Client: My target is a Gemella protein containing a ribosomal protein eL8/eL30/eS12/Gadd45 domain.

Target sequence: MIKAYNLLGLMQRAGKLITGEDLITKNLKNNKIKLLVIAEDCGMNTKKKLTDKANFYNVQCIEFSTIENISIAIGRDNRVAVGITDDGFIKKFKQLLEEGGKQ

Starting nanobody: QVQLVESGGGMVQPGGSLRLSCAASGFTFFLYGMSWVRRAPGKGPEWVSYISSFSYASLYADSVKGRFTISRDNAKNTLYLQMNSLKPEDTALYYCARANYRYDNLDYWGQGTQVTVSS

Here is the predicted structure of the unmutated complex.
Amino acid sequence: MIKAYNLLGLMQRAGKLITGEDLITKNLKNNKIKLLVIAEDCGMNTKKKLTDKANFYNVQCIEFSTIENISIAIGRDNRVAVGITDDGFIKKFKQLLEEGGKQ
Amino acid sequence: QVQLVESGGGMVQPGGSLRLSCAASGFTFFLYGMSWVRRAPGKGPEWVSYISSFSYASLYADSVKGRFTISRDNAKNTLYLQMNSLKPEDTALYYCARANYRYDNLDYWGQGTQVTVSS
């Protein structure tokens, strides 16, 4: 999982992550977000709101990690979700999750 | 395509233990949360427990808290339910179900495995 967190940090530095509920909503609507990643310990009301929006705009949503670990990985505070805007990063991210799940 | 196959049910005395397994195939297992749901004779479905994709969060119905433990092995595409201190009220057909983002949004179900708690 360390590699998955490092990749999130790289995505953030490359300008390929959208964070913040309002910015995520805007960029789901305009189709910039290609994958929505929600923290597994996200509160149920917030998770429902974000997943309903992702589903409405036909954007895949997955759960990963915790609010704390995601926030640390991208150098922010209290980030419950991130939207990934780059298909290449998404492919690598899913590959790293699969490899980490097998450990 | 999506397949969920439960096993590990059986007959046990009150106070006993069982471990249920659910083998998943036809989808990328680690991308989804999973739930256990049970159906007692003559009753509707009752949600039992949920575990998130990488096990960072789990939830339990009040009736099973402290007695049941949900777990998963993403390398084996398998969901588990460890059931301890079993009661006659736990007698039911237990289903493995795939969660779609939330513990109560279940889109695919297995055929179930029977658990009977009886003297």

How does the nanobody sit?

Consultant: The structures are modelled, so every binding effect here is a prediction, not a measurement. Numbering is sequential along each chain, with no antibody scheme.

The binder's CDR2 gathers around target Glu40 and hydrogen-bonds to Glu63. CDR1 rests on target Ile62, Leu97 and Glu98, while the framework meets target Gly101 and Lys102. CDR3 lies along the target helix carrying Met44, Lys48, Thr51 and Asp52.

Client: What happens with valine in place of the binder's Tyr101?

Consultant: The tyrosine, in CDR3, rests against target Thr51 and Cys61. With valine, predicted binding is far stronger, and this becomes the working design. Valine keeps those contacts and adds target Lys47, Ile62 and Glu63, suggesting that a compact side chain settles better between helix and strand.

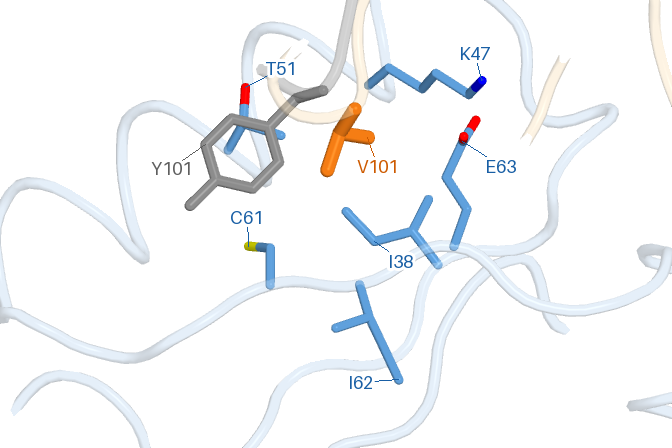
Valine (orange) in place of Tyr101 (gray), with target residues including Lys47, Thr51 and Cys61 in blue. These views use one predicted model apiece and draw its polar contacts as dashes; some don't hold up in repeat predictions, and the text doesn't count them.

Client: And arginine in place of Tyr50?

Consultant: This CDR2 tyrosine hydrogen-bonds to target Glu63. The variant comes out behind in the prediction. Despite its complementary charge, arginine forms no salt bridge with that glutamate and only grazes target Met44, so the lost bond may be the cost.

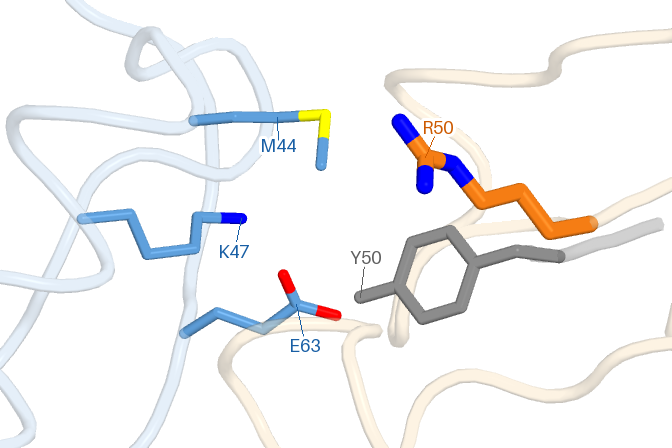
Arginine in place of Tyr50, with target Met44, Lys47 and Glu63.

Client: What about leucine in place of Phe54?

Consultant: Phe54, in CDR2, nestles among target Met1, Glu40, Phe64 and Leu97, its backbone bonding to Glu40. Predicted affinity is lower. Leucine retains the Glu40 and Phe64 contacts but misses Met1 and Leu97, probably underfilling this largely nonpolar pocket.

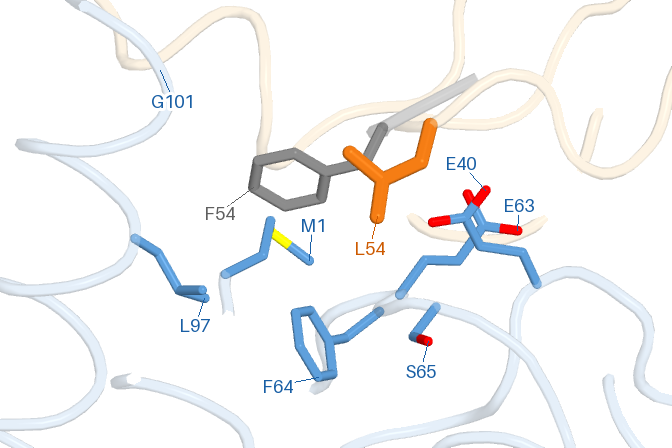
Leucine in place of Phe54, with target Met1, Glu40, Phe64 and Leu97.

Client: How does tyrosine in place of Arg102 fare?

Consultant: The CDR3 arginine forms a salt bridge with target Asp52 but lies against the positively charged Lys47 and Lys48. The prediction is about level, so the working design stays. Tyrosine touches target Met44 and Lys48; relief from charge repulsion may offset the missing bridge.

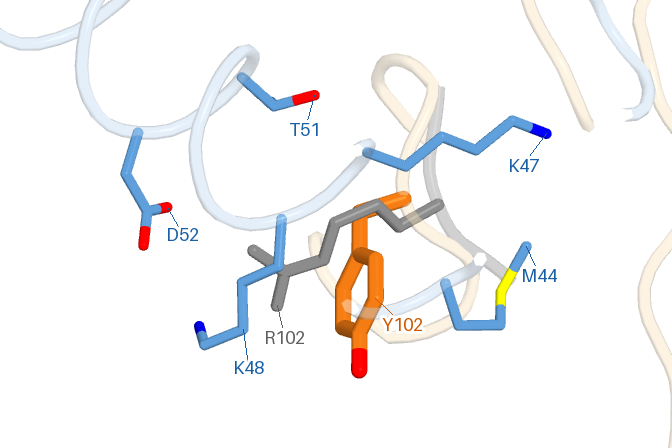
Tyrosine in place of Arg102, with target Met44, Lys48 and Asp52.

Client: Suppose we have glycine in place of Ser55 and phenylalanine in place of Tyr56?

Consultant: Both original CDR2 residues bond to target Glu40 through their backbones, and the tyrosine also leans on target Glu40, Ser65 and Thr66. The pair is expected to hurt. Those contacts all persist, so they don't explain the decline.

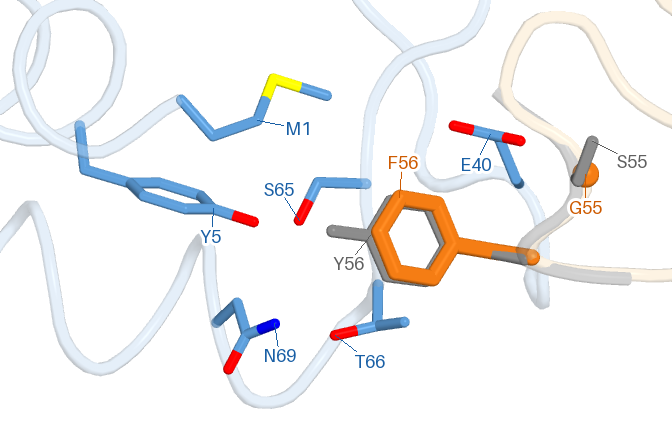
Glycine in place of Ser55 and phenylalanine in place of Tyr56, with target Glu40, Ser65 and Thr66.

Client: And asparagine in place of Ser55, with leucine in place of Tyr103?

Consultant: Ser55 has that backbone bond, and Tyr103 in CDR3 touches target Met44. This variant is far inferior by the score. Both contacts survive, leaving the cause unclear, and neither mutation can be blamed alone.

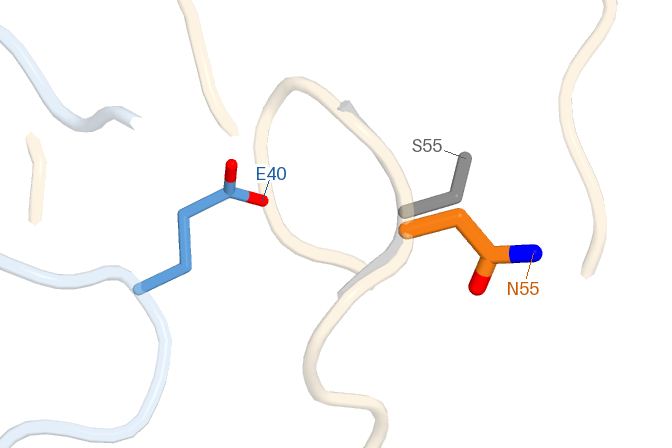
Asparagine in place of Ser55, with target Glu40.

Client: What about tyrosine in place of Arg102 together with proline in place of Tyr103?

Consultant: The arginine meets target Lys47, Lys48 and Asp52, and its neighbor meets Met44. The pair comes out ahead in the prediction and joins Val101 in the working design. Tyr102 now lies against target Lys48 and Thr51 and hydrogen-bonds to Asp52, while proline keeps the Met44 contact. Since Tyr102 alone makes little difference, proline may help by shaping the loop and positioning it.

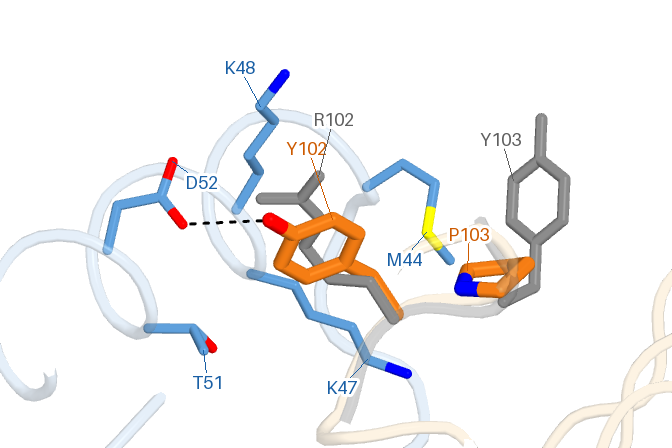
Tyrosine in place of Arg102 and proline in place of Tyr103, with target Met44, Lys48, Thr51 and Asp52.

Client: Then how about methionine in place of Pro103?

Consultant: The proline sits against target Met44. Predicted binding is much weaker with methionine. It still reaches Met44, but binder Val101 loses target Thr51, which fits the idea that proline's rigidity supports the loop.

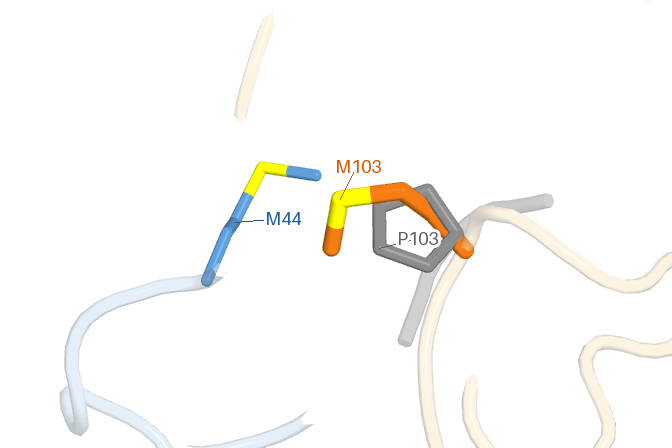
Methionine in place of Pro103, with target Met44.

Client: What does threonine in place of Ala57 do?

Consultant: This CDR2 alanine only brushes target Glu40. Predicted affinity is essentially unchanged, and alanine stays. Threonine adds a hydrogen bond to the Glu40 backbone, perhaps worth no more than the bonds to water it replaces.

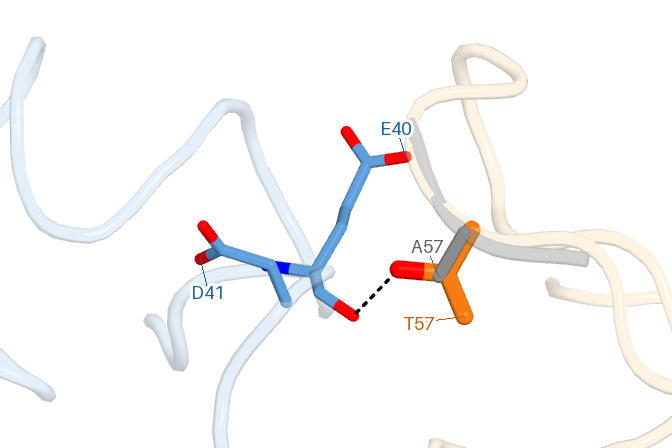
Threonine in place of Ala57, with target Glu40 and Asp41.

Client: And alanine in place of Phe54?

Consultant: The ring occupies the pocket of target Met1, Glu40, Phe64 and Leu97. The variant falls far behind in the prediction. Alanine keeps only the backbone bond to Glu40, and new contacts nearby apparently cannot compensate for the missing ring.

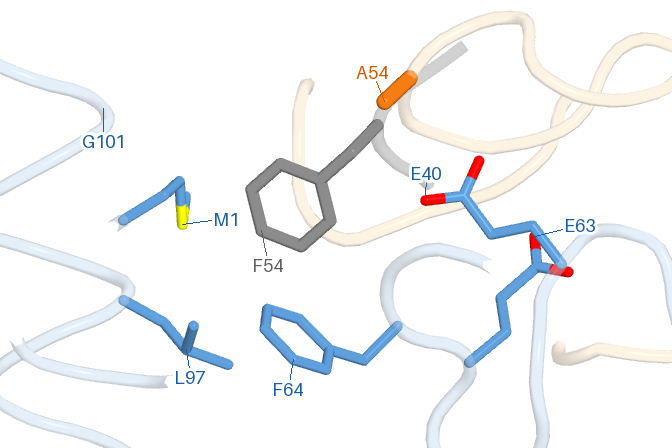
Alanine in place of Phe54, with target Met1, Glu40, Phe64 and Leu97.

Client: What of tyrosine in place of Phe54?

Consultant: The phenylalanine starts with those same pocket contacts. Predicted affinity is far lower. Tyrosine holds on to target Glu40 but loses Met1, Phe64 and Leu97. Its hydroxyl is probably too polar or too bulky for the site.

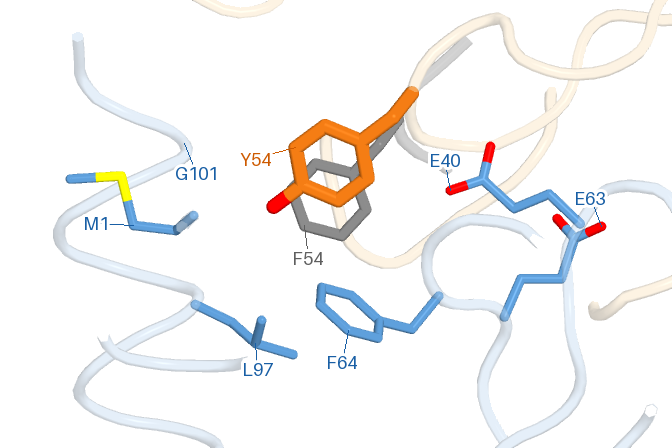
Tyrosine in place of Phe54, with target Met1, Glu40, Phe64 and Leu97.

Client: How about arginine in place of Tyr50 plus methionine in place of Pro103?

Consultant: The tyrosine bonds to target Glu63, and the proline touches target Met44. Together the mutations are expected to hurt greatly. Neither new residue keeps a stable hold on the target, consistent with each being unfavorable separately.

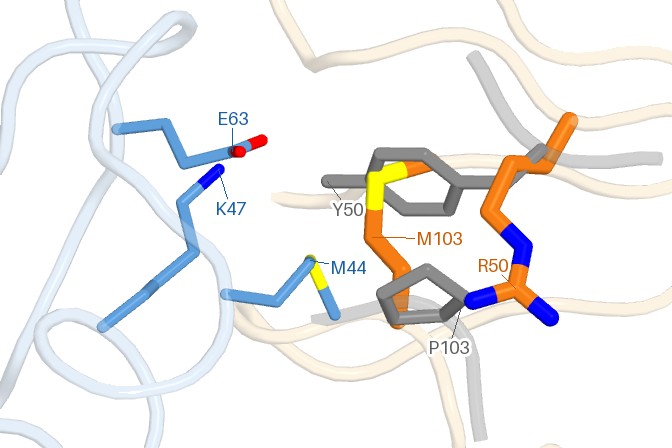
Arginine in place of Tyr50 and methionine in place of Pro103, with target Met44, Lys47 and Glu63.

Client: And arginine in place of Tyr50 with phenylalanine in place of Leu59?

Consultant: Alongside the tyrosine's bond to target Glu63, Leu59 in CDR2 rests on target Met44. By the score, this variant is far inferior. Arginine only skims Met44, phenylalanine finds no lasting contact, and binder Tyr102 loses its bond to target Asp52. These losses may all contribute, but phenylalanine's share is unknown.

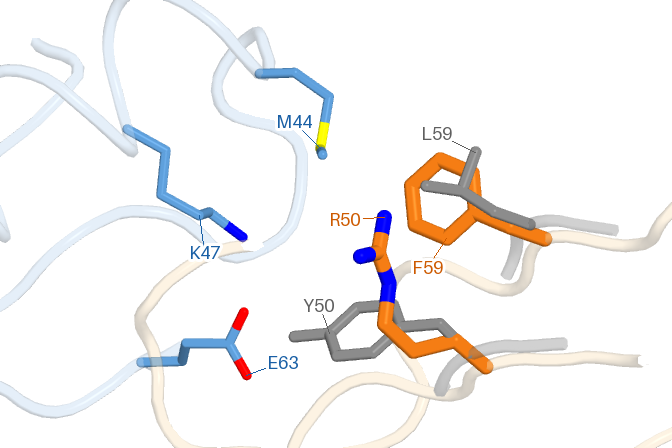
Arginine in place of Tyr50 and phenylalanine in place of Leu59, with target Met44, Lys47 and Glu63.

Client: What about leucine in place of Phe30 and lysine in place of Phe54?

Consultant: Phe30 in CDR1 covers target Leu97 and Glu98, while binder Phe54 fills its pocket. Predicted binding is far weaker. Leucine shifts to target Gly101, and lysine retains just Met1 and the backbone bond to Glu40. A charge likely suits that pocket poorly, though the two effects aren't separated.

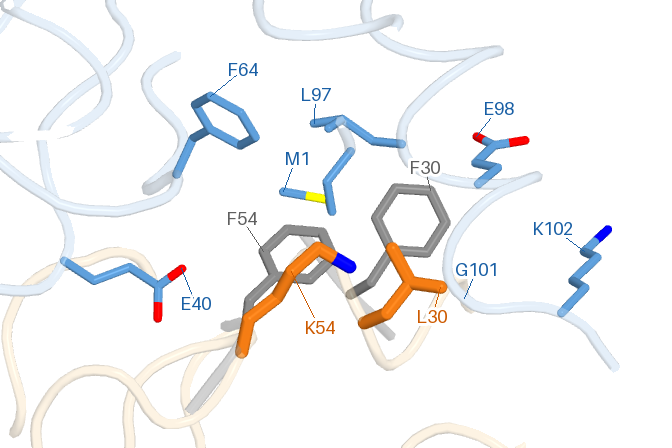
Leucine in place of Phe30 and lysine in place of Phe54, with target Met1, Glu40, Leu97 and Gly101.

Client: And arginine in place of Ser53?

Consultant: This CDR2 serine lightly touches target Glu40 and Glu63. The variant comes out far behind in the prediction. Its modelled placement is too uncertain to read contacts from, so crowding by the long side chain is only a guess.

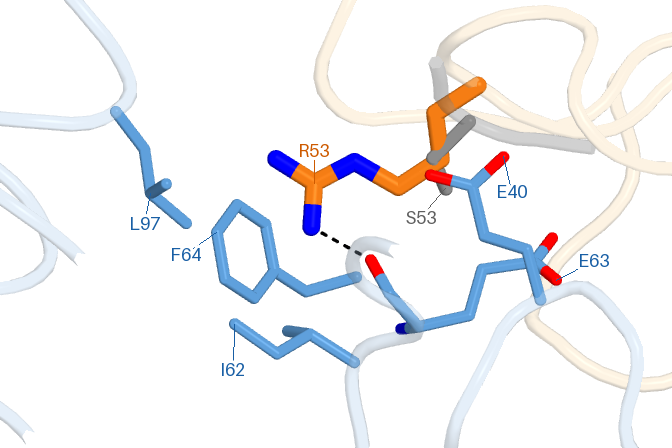
Arginine in place of Ser53, with target Glu40, Ile62 and Glu63.

Client: What happens with isoleucine in place of both Phe30 and Asn100?

Consultant: Phe30 lies on target Leu97 and Glu98, and Asn100 in CDR3 grazes target Thr51, Asn55 and Cys61. The variant is superior by the score and becomes the working design. Ile30 keeps the same partners, Ile100 remains marginal, and binder Thr28 gains contact with target Glu98. These small shifts don't clearly explain the gain or assign it to either mutation.

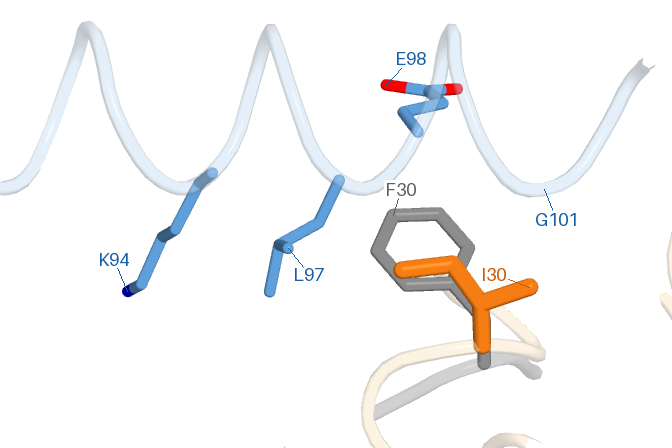
Isoleucine in place of Phe30, with target Lys94, Leu97 and Glu98.

Client: Which design ranks highest overall?

Consultant: That one, carrying Ile30, Ile100, Val101, Tyr102 and Pro103. Its predicted binding is far stronger than the starting design's, and its interface is modelled with confidence.

Final sequence: QVQLVESGGGMVQPGGSLRLSCAASGFTFILYGMSWVRRAPGKGPEWVSYISSFSYASLYADSVKGRFTISRDNAKNTLYLQMNSLKPEDTALYYCARAIVYPDNLDYWGQGTQVTVSS

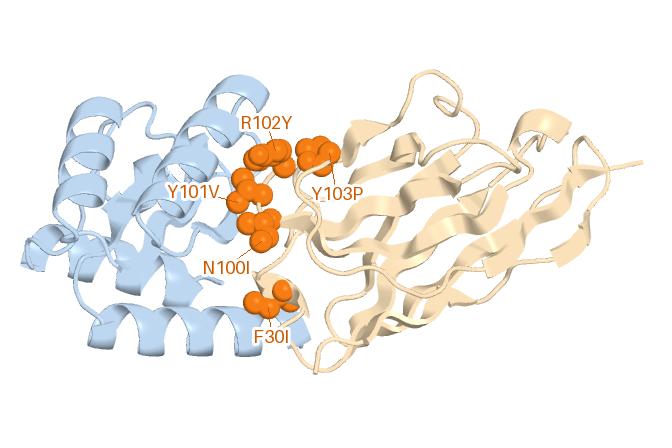
The final complex, with the target pale blue, the binder pale orange and side chains that differ from the start as orange spheres.

Client: So what does this target want from a binder?

Consultant: In CDR2, the predictions favor phenylalanine at 54 for the pocket of target Met1, Phe64 and Leu97, tyrosine at 50 for target Glu63, and the original Ser52, Ser55 and Tyr56 around target Glu40. In CDR3 they favor compact valine at 101 between helix and strand, then tyrosine at 102 reaching target Asp52, paired with proline at 103. Nonpolar isoleucines at binder positions 30 and 100 are favored as a pair.

They disfavor smaller or more polar side chains at binder position 54, arginine at 50 or 53, and methionine at 103. Shape and fit appear to count for more here than an added hydrogen bond or a complementary charge.